# Reviewing an antibody Fv designed against ribonuclease H

The target is a Planctomycetota ribonuclease H, or possibly one domain of it, from an enzyme family that cleaves RNA in RNA–DNA hybrids. The site comprises proline-rich loops and the polar start of a helix.

Target sequence: MPKPDFKLFTDGGASPNPGPGGWAFILASADGQMSEHFGGEPDSTNNRMEMTAVIRGFEAALAASEGGKPALELIADSKYVLQGLQDWMPGWKKRGWMKAGKPAKPVLNVDLWKQLDVLSQQLDLTFTWVRGHTGHLGNERCDELVKDGIRSVGGTVASER

Starting design: VH: QVQLVESGPEMRKPGESLKISCKTSGYTFTDFWIAWVRQLPGKGLQWMGIIFPGQGYTRYHPSVQGHVTMSTDSSLTTAYLQWSSLKASDTGIYYCARINVDDDGDPEIDSWGQGTLVTVSS VL: DIQLTQSPDSLAVSLGERATINCKSSQSLDKGGYGYYWLAWYQHKSGQPPKLLFFWASIRASGVSDRFSGSGSGTDFTLTIDNLQAEDVALYYCQHRTNTRYNFGQGTKLEIK

Structure prediction before any mutation:
Amino acid sequence: MPKPDFKLFTDGGASPNPGPGGWAFILASADGQMSEHFGGEPDSTNNRMEMTAVIRGFEAALAASEGGKPALELIADSKYVLQGLQDWMPGWKKRGWMKAGKPAKPVLNVDLWKQLDVLSQQLDLTFTWVRGHTGHLGNERCDELVKDGIRSVGGTVASER
Amino acid sequence: QVQLVESGPEMRKPGESLKISCKTSGYTFTDFWIAWVRQLPGKGLQWMGIIFPGQGYTRYHPSVQGHVTMSTDSSLTTAYLQWSSLKASDTGIYYCARINVDDDGDPEIDSWGQGTLVTVSS
Amino acid sequence: DIQLTQSPDSLAVSLGERATINCKSSQSLDKGGYGYYWLAWYQHKSGQPPKLLFFWASIRASGVSDRFSGSGSGTDFTLTIDNLQAEDVALYYCQHRTNTRYNFGQGTKLEIK
Repeated sequence: MPKPDFKLFTDGGASPNPGPGGWAFILASADGQMSEHFGGEPDSTNNRMEMTAVIRGFEAALAASEGGKPALELIADSKYVLQGLQDWMPGWKKRGWMKAGKPAKPVLNVDLWKQLDVLSQQLDLTFTWVRGHTGHLGNERCDELVKDGIRSVGGTVASER
Repeated sequence: QVQLVESGPEMRKPGESLKISCKTSGYTFTDFWIAWVRQLPGKGLQWMGIIFPGQGYTRYHPSVQGHVTMSTDSSLTTAYLQWSSLKASDTGIYYCARINVDDDGDPEIDSWGQGTLVTVSS
Repeated sequence: DIQLTQSPDSLAVSLGERATINCKSSQSLDKGGYGYYWLAWYQHKSGQPPKLLFFWASIRASGVSDRFSGSGSGTDFTLTIDNLQAEDVALYYCQHRTNTRYNFGQGTKLEIK
């Protein structure tokens, strides 16, 4: 399997949900350089924070690349974000950002999905789902950074011992 | 199975204090909002407020702000509704309810207590 | 704050006939302008907790009979009960439901004529 130019680990959440939210990513380049980033929003949701982490991570990968269409592996525990990027967005775009059905339902978080659409077109993406809270080191580190993000906007979460 | 079990019926006089309870089980107490909803005679259902036990966030309906207090005890997985001075107009049925909030922040009351009858009369 | 006004306050309808309950909000309840609304309908029978009938104005909750339907947009919403049965005697409420607000309408009492 070809090595990606970047591996991107993401996580996000709100505590309470809805409420103070945090997002985090870890960007690893093929040469072994790694960076950690996090932030917060005072009034958000779990899904919006998961999406924000991916948006910020994609932006960071594009800023670190030398152009072209870098290969990026996205590693996340959000099935919502991964299924949206892999499976759902083509249909949503055809239907003007409406879910199929009678009555047709609007796609939530369209503002963030549109950003992901623009960014994803600049990347050669592969996707890896990981089960959260199971000892995966990148996911566990992102989880701690998300807590820092939540605290940065006045939220309260316990640290792991 | 999620369960919310409320304390039994109460009889009081105006001016007396009261604390009623909502014991929860079958889920992680500090992960979900709890609502209090009342039904007064001749009036409909009225939400009274919501509380998030983990962080202690509260929102009260303006009509009960300052008149009631919501609280929780995480060690007992129990929510409380408390009056320092009851009025006859507080007579009614009081429900606790768990609010399931999906990952997009859309709320749903997905479990109810059985209701506590509170009677306040001279 | 958003106020919900139901009409009528009470109605009596013959068995097998149609009951219509209206709910009007003081402001539009649009959820992002996509034809979904922050509005729910509840049925409340004496001695039982309230039962959810519809959310987003028209999306049927699990276990709710096809005789019930919810509709409406903007500020005007309707609950309709076709082929009225004796077990439908209850109080009915609309509710503006968000993550921080759970305002109910004043209720509509439905009786058999």

All structures and changes in binding described here come from computation, not measurement. Numbering is sequential along each chain rather than following an antibody scheme. Binder residues are marked VH or VL, and unmarked residues belong to the target. Each candidate is built from and compared with the incumbent, the best design so far.

## 1. VH Y57Q and VH D104S

VH Tyr57 in CDR-H2 rests against Pro16, while VH Asp104 in CDR-H3 hydrogen-bonds to Asn47 and Asn109 and touches Leu108. Replacing both is predicted to be severely damaging. No reliable pose emerges, but losing an aromatic face and a carboxylate together could weaken two separate patches.

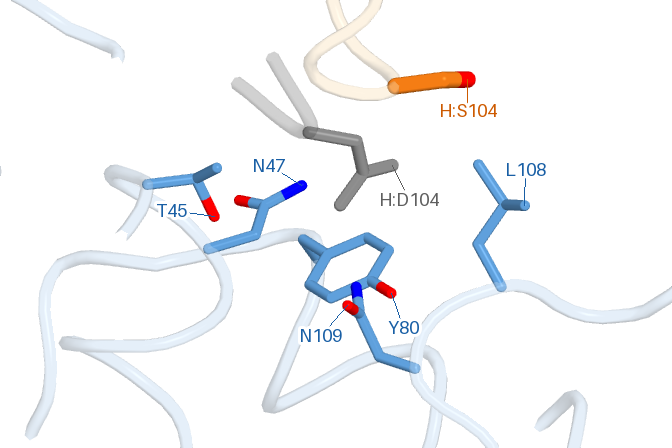
VH D104S, laid onto the earlier pose near Asn47, Leu108 and Asn109, with the old side chain gray, the new one orange and target residues blue. Each close-up shows one of several predicted models, with close polar atoms joined by dashes; the text follows the consensus of the predictions, so the two can differ.

## 2. VH Y57E and VH D103G

The ring on Pro16 becomes glutamate, and glycine replaces VH Asp103, which hydrogen-bonds to Thr45, Asn46 and Asn47, mostly through its backbone. The prediction is again very damaging, with no dependable placement. Glutamate is a poor cover for proline, and glycine may loosen CDR-H3.

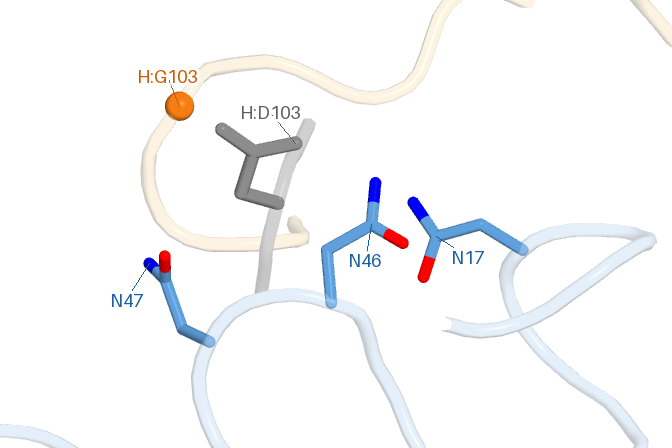
VH D103G, laid onto the earlier pose beside Asn17, Asn46 and Asn47.

## 3. VL Y36W and VL N99K

VL Tyr36 in CDR-L1 lies against Pro106, and VL Asn99 in CDR-L3 against Pro18. This candidate is predicted to be damaging, though less so than the previous two. Its pose is uncertain, and either longer side chain might fit poorly.

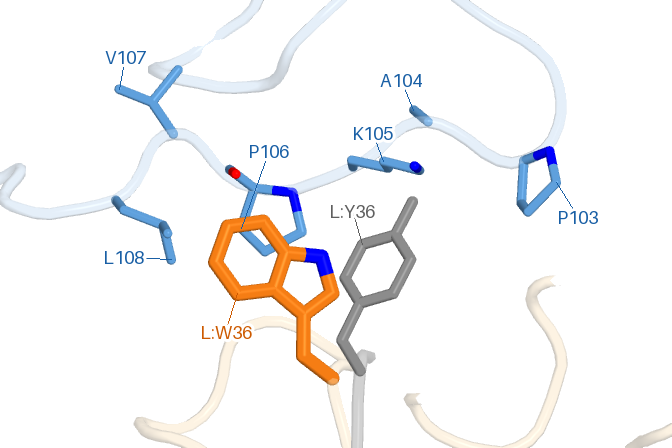
VL Y36W, laid onto the earlier pose near Lys105, Pro106 and Leu108.

## 4. VH F52W and VL I59Q

VH Phe52 in CDR-H2 contacts Pro16, and VL Ile59 in CDR-L2 leans on Lys105. Together the substitutions are predicted to be highly damaging, leaving no trustworthy pose. Tryptophan may crowd Pro16, or glutamine may be too polar for the hydrocarbon stem of Lys105.

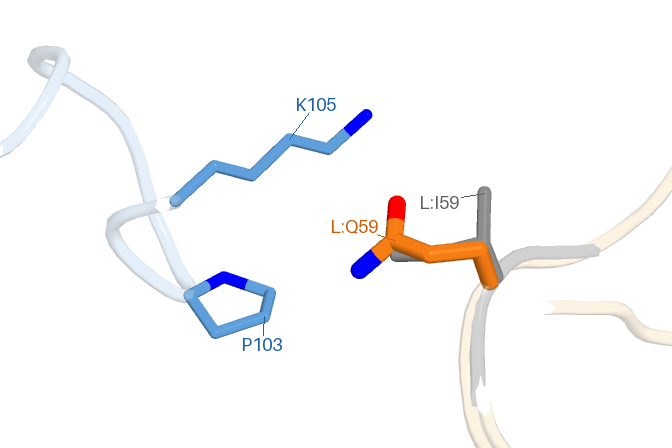
VL I59Q, laid onto the earlier pose beside Pro103 and Lys105.

## 5. VH D104S and VL Y34L

Serine again replaces the aspartate bonded to Asn47 and Asn109, while leucine replaces a CDR-L1 tyrosine that only grazes Met98, Pro106 and Val110. A strongly damaging effect is predicted, and the Fv cannot be placed reliably. VH D104S, shared with candidate 1, is the likelier cause, although it is never tested alone.

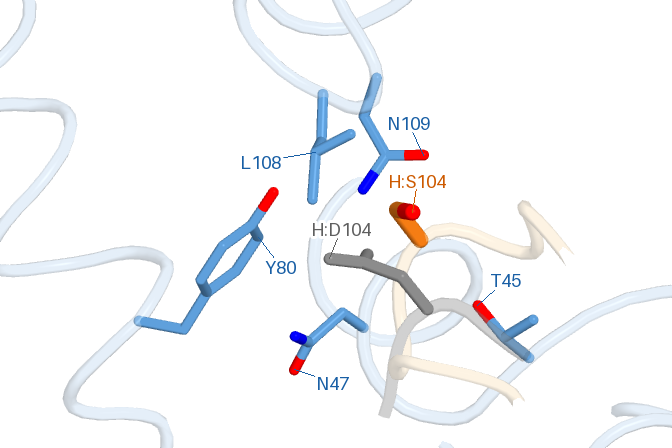
VH D104S near Asn47, Leu108 and Asn109.

## 6. VH W33Y, VH Y57W and VL Y102W

VH Trp33 in CDR-H1 and VH Tyr57 both sit against Pro16, whereas VL Tyr102 in CDR-L3 has no lasting contact. The combination is predicted to be advantageous, and all three substitutions enter the incumbent.

VH Tyr33 now covers Pro16 and Pro18 and hydrogen-bonds to the Pro18 backbone. VH Trp57 spans Pro16 and Pro20, while VL Trp102 still makes no steady contact. CDR-L3 gains hydrogen bonds to Asp43, and CDR-H3 loses bonds to Asn17, Thr45 and Asn46. Aromatic faces pair well with proline rings, so wider coverage plausibly helps, but no single substitution can be credited.

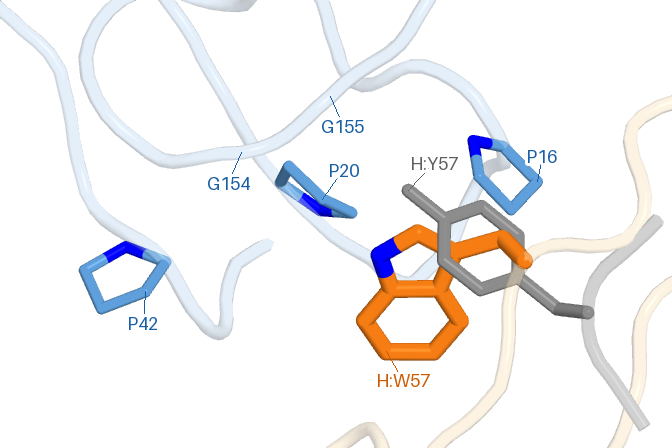
VH Y57W near Pro16 and Pro20.

## 7. VH Y33W, VH D104E and VL T98R

In the new incumbent, VH Tyr33 holds Pro16 and Pro18, VH Asp104 forms a salt bridge with Lys99, and VL Thr98 hydrogen-bonds to Asp43. Changing all three is predicted to be severely damaging. Without a credible pose the cause stays open, though even conserving a charge may displace it from its partner.

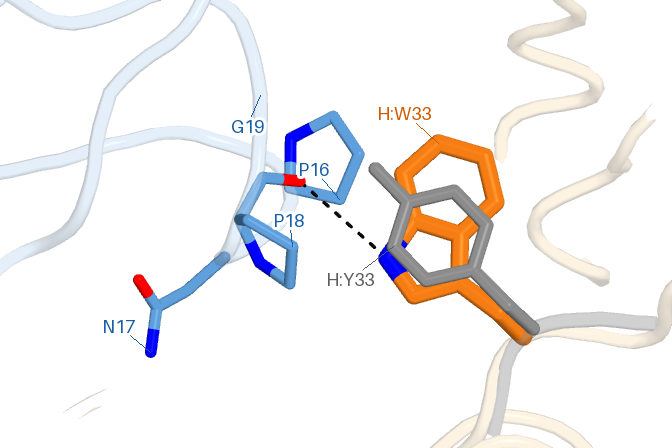
VH Y33W beside Pro16, Asn17 and Pro18.

## 8. VH D103E

By now VH Asp103 merely brushes Asn47. Glutamate is predicted to be tolerated, with essentially no change, so the incumbent stays. The new residue's contact is equally marginal, suggesting that the extra length finds nothing to engage.

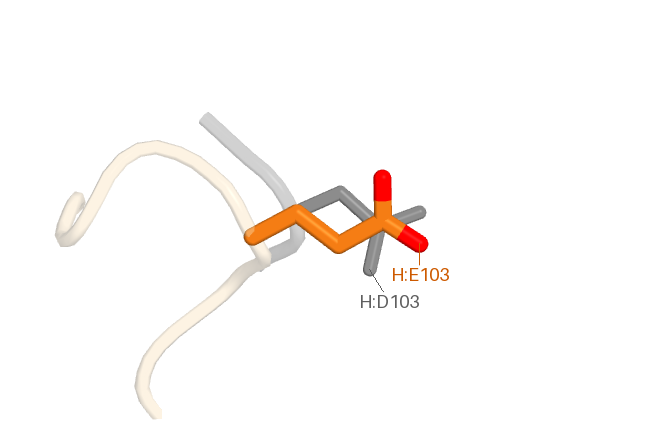
VH D103E, with no target residue close enough to draw.

## 9. VH F52I and VL W56H

VH Phe52 meets Pro16, and VL Trp56 in CDR-L2 lies across Lys105, Pro106 and Leu108. The predicted effect is very damaging, and no convincing pose remains. Both replacements are smaller, which probably sacrifices nonpolar contact on two loops.

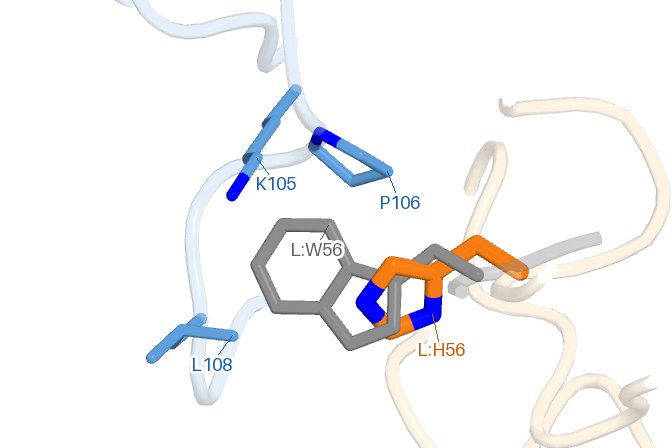
VL W56H beside Lys105, Pro106 and Leu108.

## 10. VH D103N and VL G33K

VH Asp103 has only its faint contact with Asn47, and VL Gly33 in CDR-L1 has no steady partner. This pair is predicted to be damaging.

VH Asn103 remains peripheral. VL Lys33 hydrogen-bonds to Arg48 through its backbone, and VL Tyr34 and VL Tyr36 gain packing, but VL Trp56 loses Pro106 and VL Thr100 loses Pro18. Those losses, or added positive charge near Arg48, may outweigh the gains.

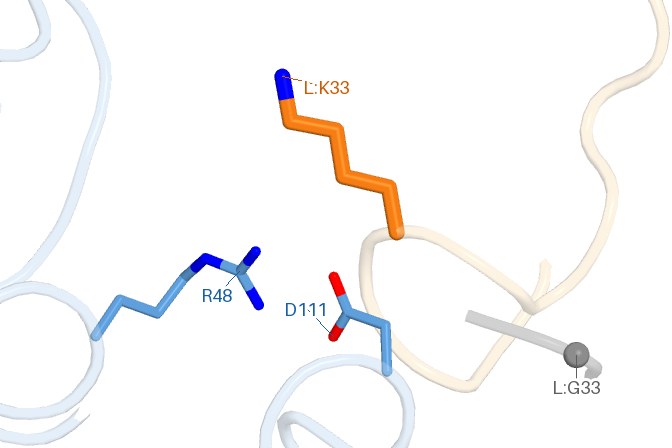
VL G33K near Arg48 and Asp111, with the old binder laid onto the new pose.

## 11. VL T98Y

Tyrosine replaces the CDR-L3 threonine that hydrogen-bonds to Asp43. The substitution is predicted to be highly advantageous and is carried forward.

VL Tyr98 itself only skims Asp43 and Arg48. However, VL Arg101 now forms a salt bridge with Asp43, and the VH Asp103 backbone bonds to Asn47. The benefit therefore seems indirect, perhaps from a loop adjustment that gives Asp43 a charged partner.

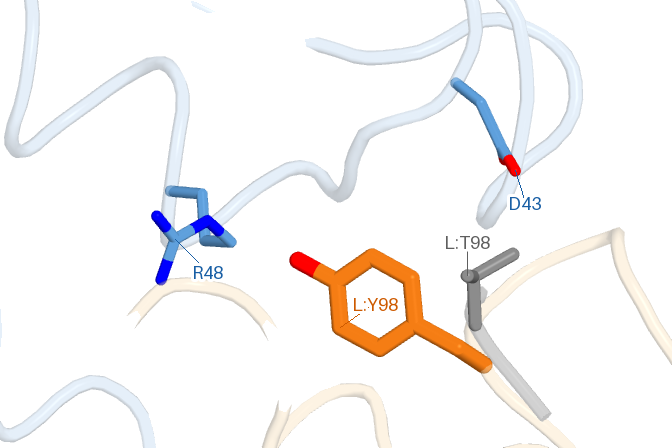
VL T98Y near Asp43 and Arg48.

## 12. VH G105E and VL W38H

VH Gly105 in CDR-H3 lies at the fringe of Thr45 and Asn47, and VL Trp38 in CDR-L1 scarcely reaches Leu108. An advantageous result is predicted, and both substitutions join the incumbent.

VH Glu105 hydrogen-bonds to Asn17, Thr45 and Asn47 and to the backbone of Asn46 and Asn47. VL His38 makes no steady contact, and the VH Asp103 backbone bond disappears. A carboxylate suits the free backbone NH groups at the start of a helix, making glutamate the likely contributor, although the pair is tested together.

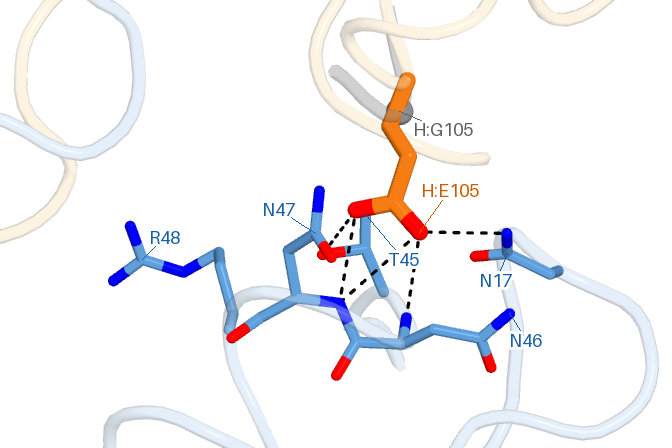
VH G105E among Asn17, Thr45, Asn46 and Asn47.

## 13. VH Y33R, VL Y34G and VL G35K

VH Tyr33 engages Pro16 and Pro18, while VL Tyr34 and VL Gly35 lightly touch Asp111. The three substitutions are predicted to be severely damaging. No pose is dependable; losing the ring on the prolines is a plausible cause, as is reshaping CDR-L1.

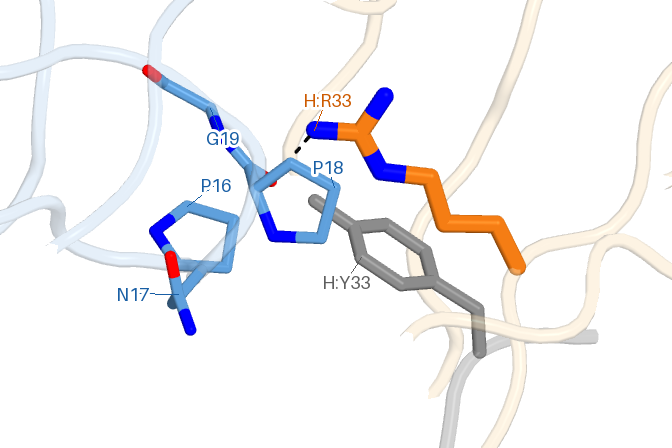
VH Y33R beside Pro16, Asn17 and Pro18.

## 14. VH Y33Q

This candidate changes only the tyrosine that covers Pro16 and Pro18 and bonds to the Pro18 backbone. Glutamine is predicted to be highly damaging. It just grazes Asn17 and the pose shifts, suggesting that hydrogen-bonding ability cannot replace the aromatic face.

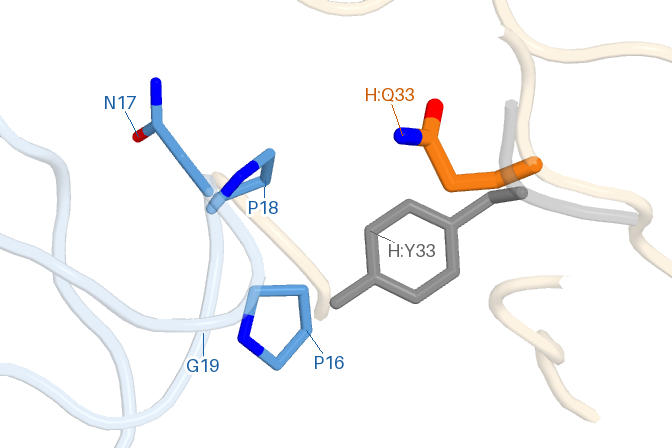
VH Y33Q beside Pro16, Asn17 and Pro18.

## 15. VH E105L

Leucine replaces the glutamate bonded to Asn17 and the Thr45–Asn47 segment. The prediction is damaging. VH Leu105 makes only a glancing contact with Leu108, and its side chain cannot accept hydrogen bonds, supporting the inference that this spot favors polar chemistry over bulk alone.

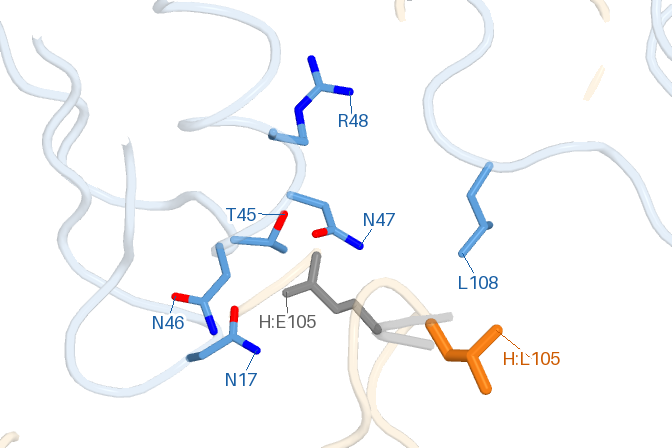
VH E105L near Asn17, Thr45, Asn47 and Leu108.

## What the predictions favor

Candidate 12 is the best design overall, with a confidently modelled interface and predicted binding far better than the start. It carries VH W33Y, Y57W and G105E, and VL W38H, T98Y and Y102W.

Final design: VH: QVQLVESGPEMRKPGESLKISCKTSGYTFTDFYIAWVRQLPGKGLQWMGIIFPGQGWTRYHPSVQGHVTMSTDSSLTTAYLQWSSLKASDTGIYYCARINVDDDEDPEIDSWGQGTLVTVSS VL: DIQLTQSPDSLAVSLGERATINCKSSQSLDKGGYGYYHLAWYQHKSGQPPKLLFFWASIRASGVSDRFSGSGSGTDFTLTIDNLQAEDVALYYCQHRYNTRWNFGQGTKLEIK

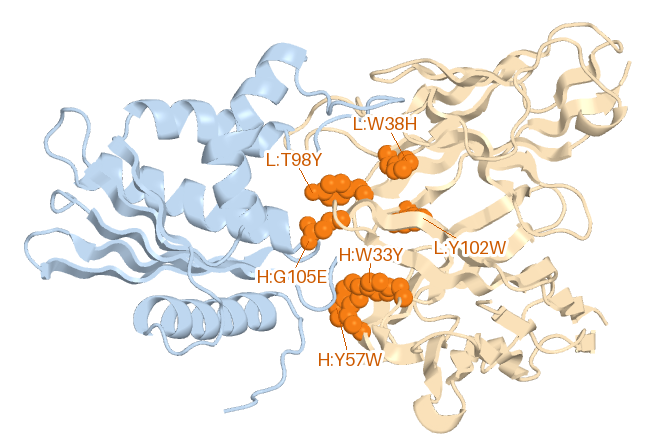
The whole final complex, with the target pale blue, the binder pale orange and side chains that differ from the start as orange spheres.

The predictions favor aromatic cover for Pro16, Pro18 and Pro20, supplied by VH Tyr33, VH Phe52 and VH Trp57. The loop from Pro103 to Leu108 takes nonpolar packing from VL Tyr36, VL Trp56 and VL Ile59, although these are only changed in combinations.

The polar patches appear to want matched partners: VH Glu105 at the start of the Asn46 helix, VH Asp104 opposite Lys99, and VL Arg101 opposite Asp43, with VL Tyr98 apparently helping indirectly. VH Asp103 accepts glutamate without predicted gain.

The clearest things to avoid are removing the ring from VH Tyr33 and making VH Glu105 nonpolar. Combinations that replace VH Phe52 or VH Asp104, or put a nonaromatic polar side chain at VH position 57, are also consistently disfavored.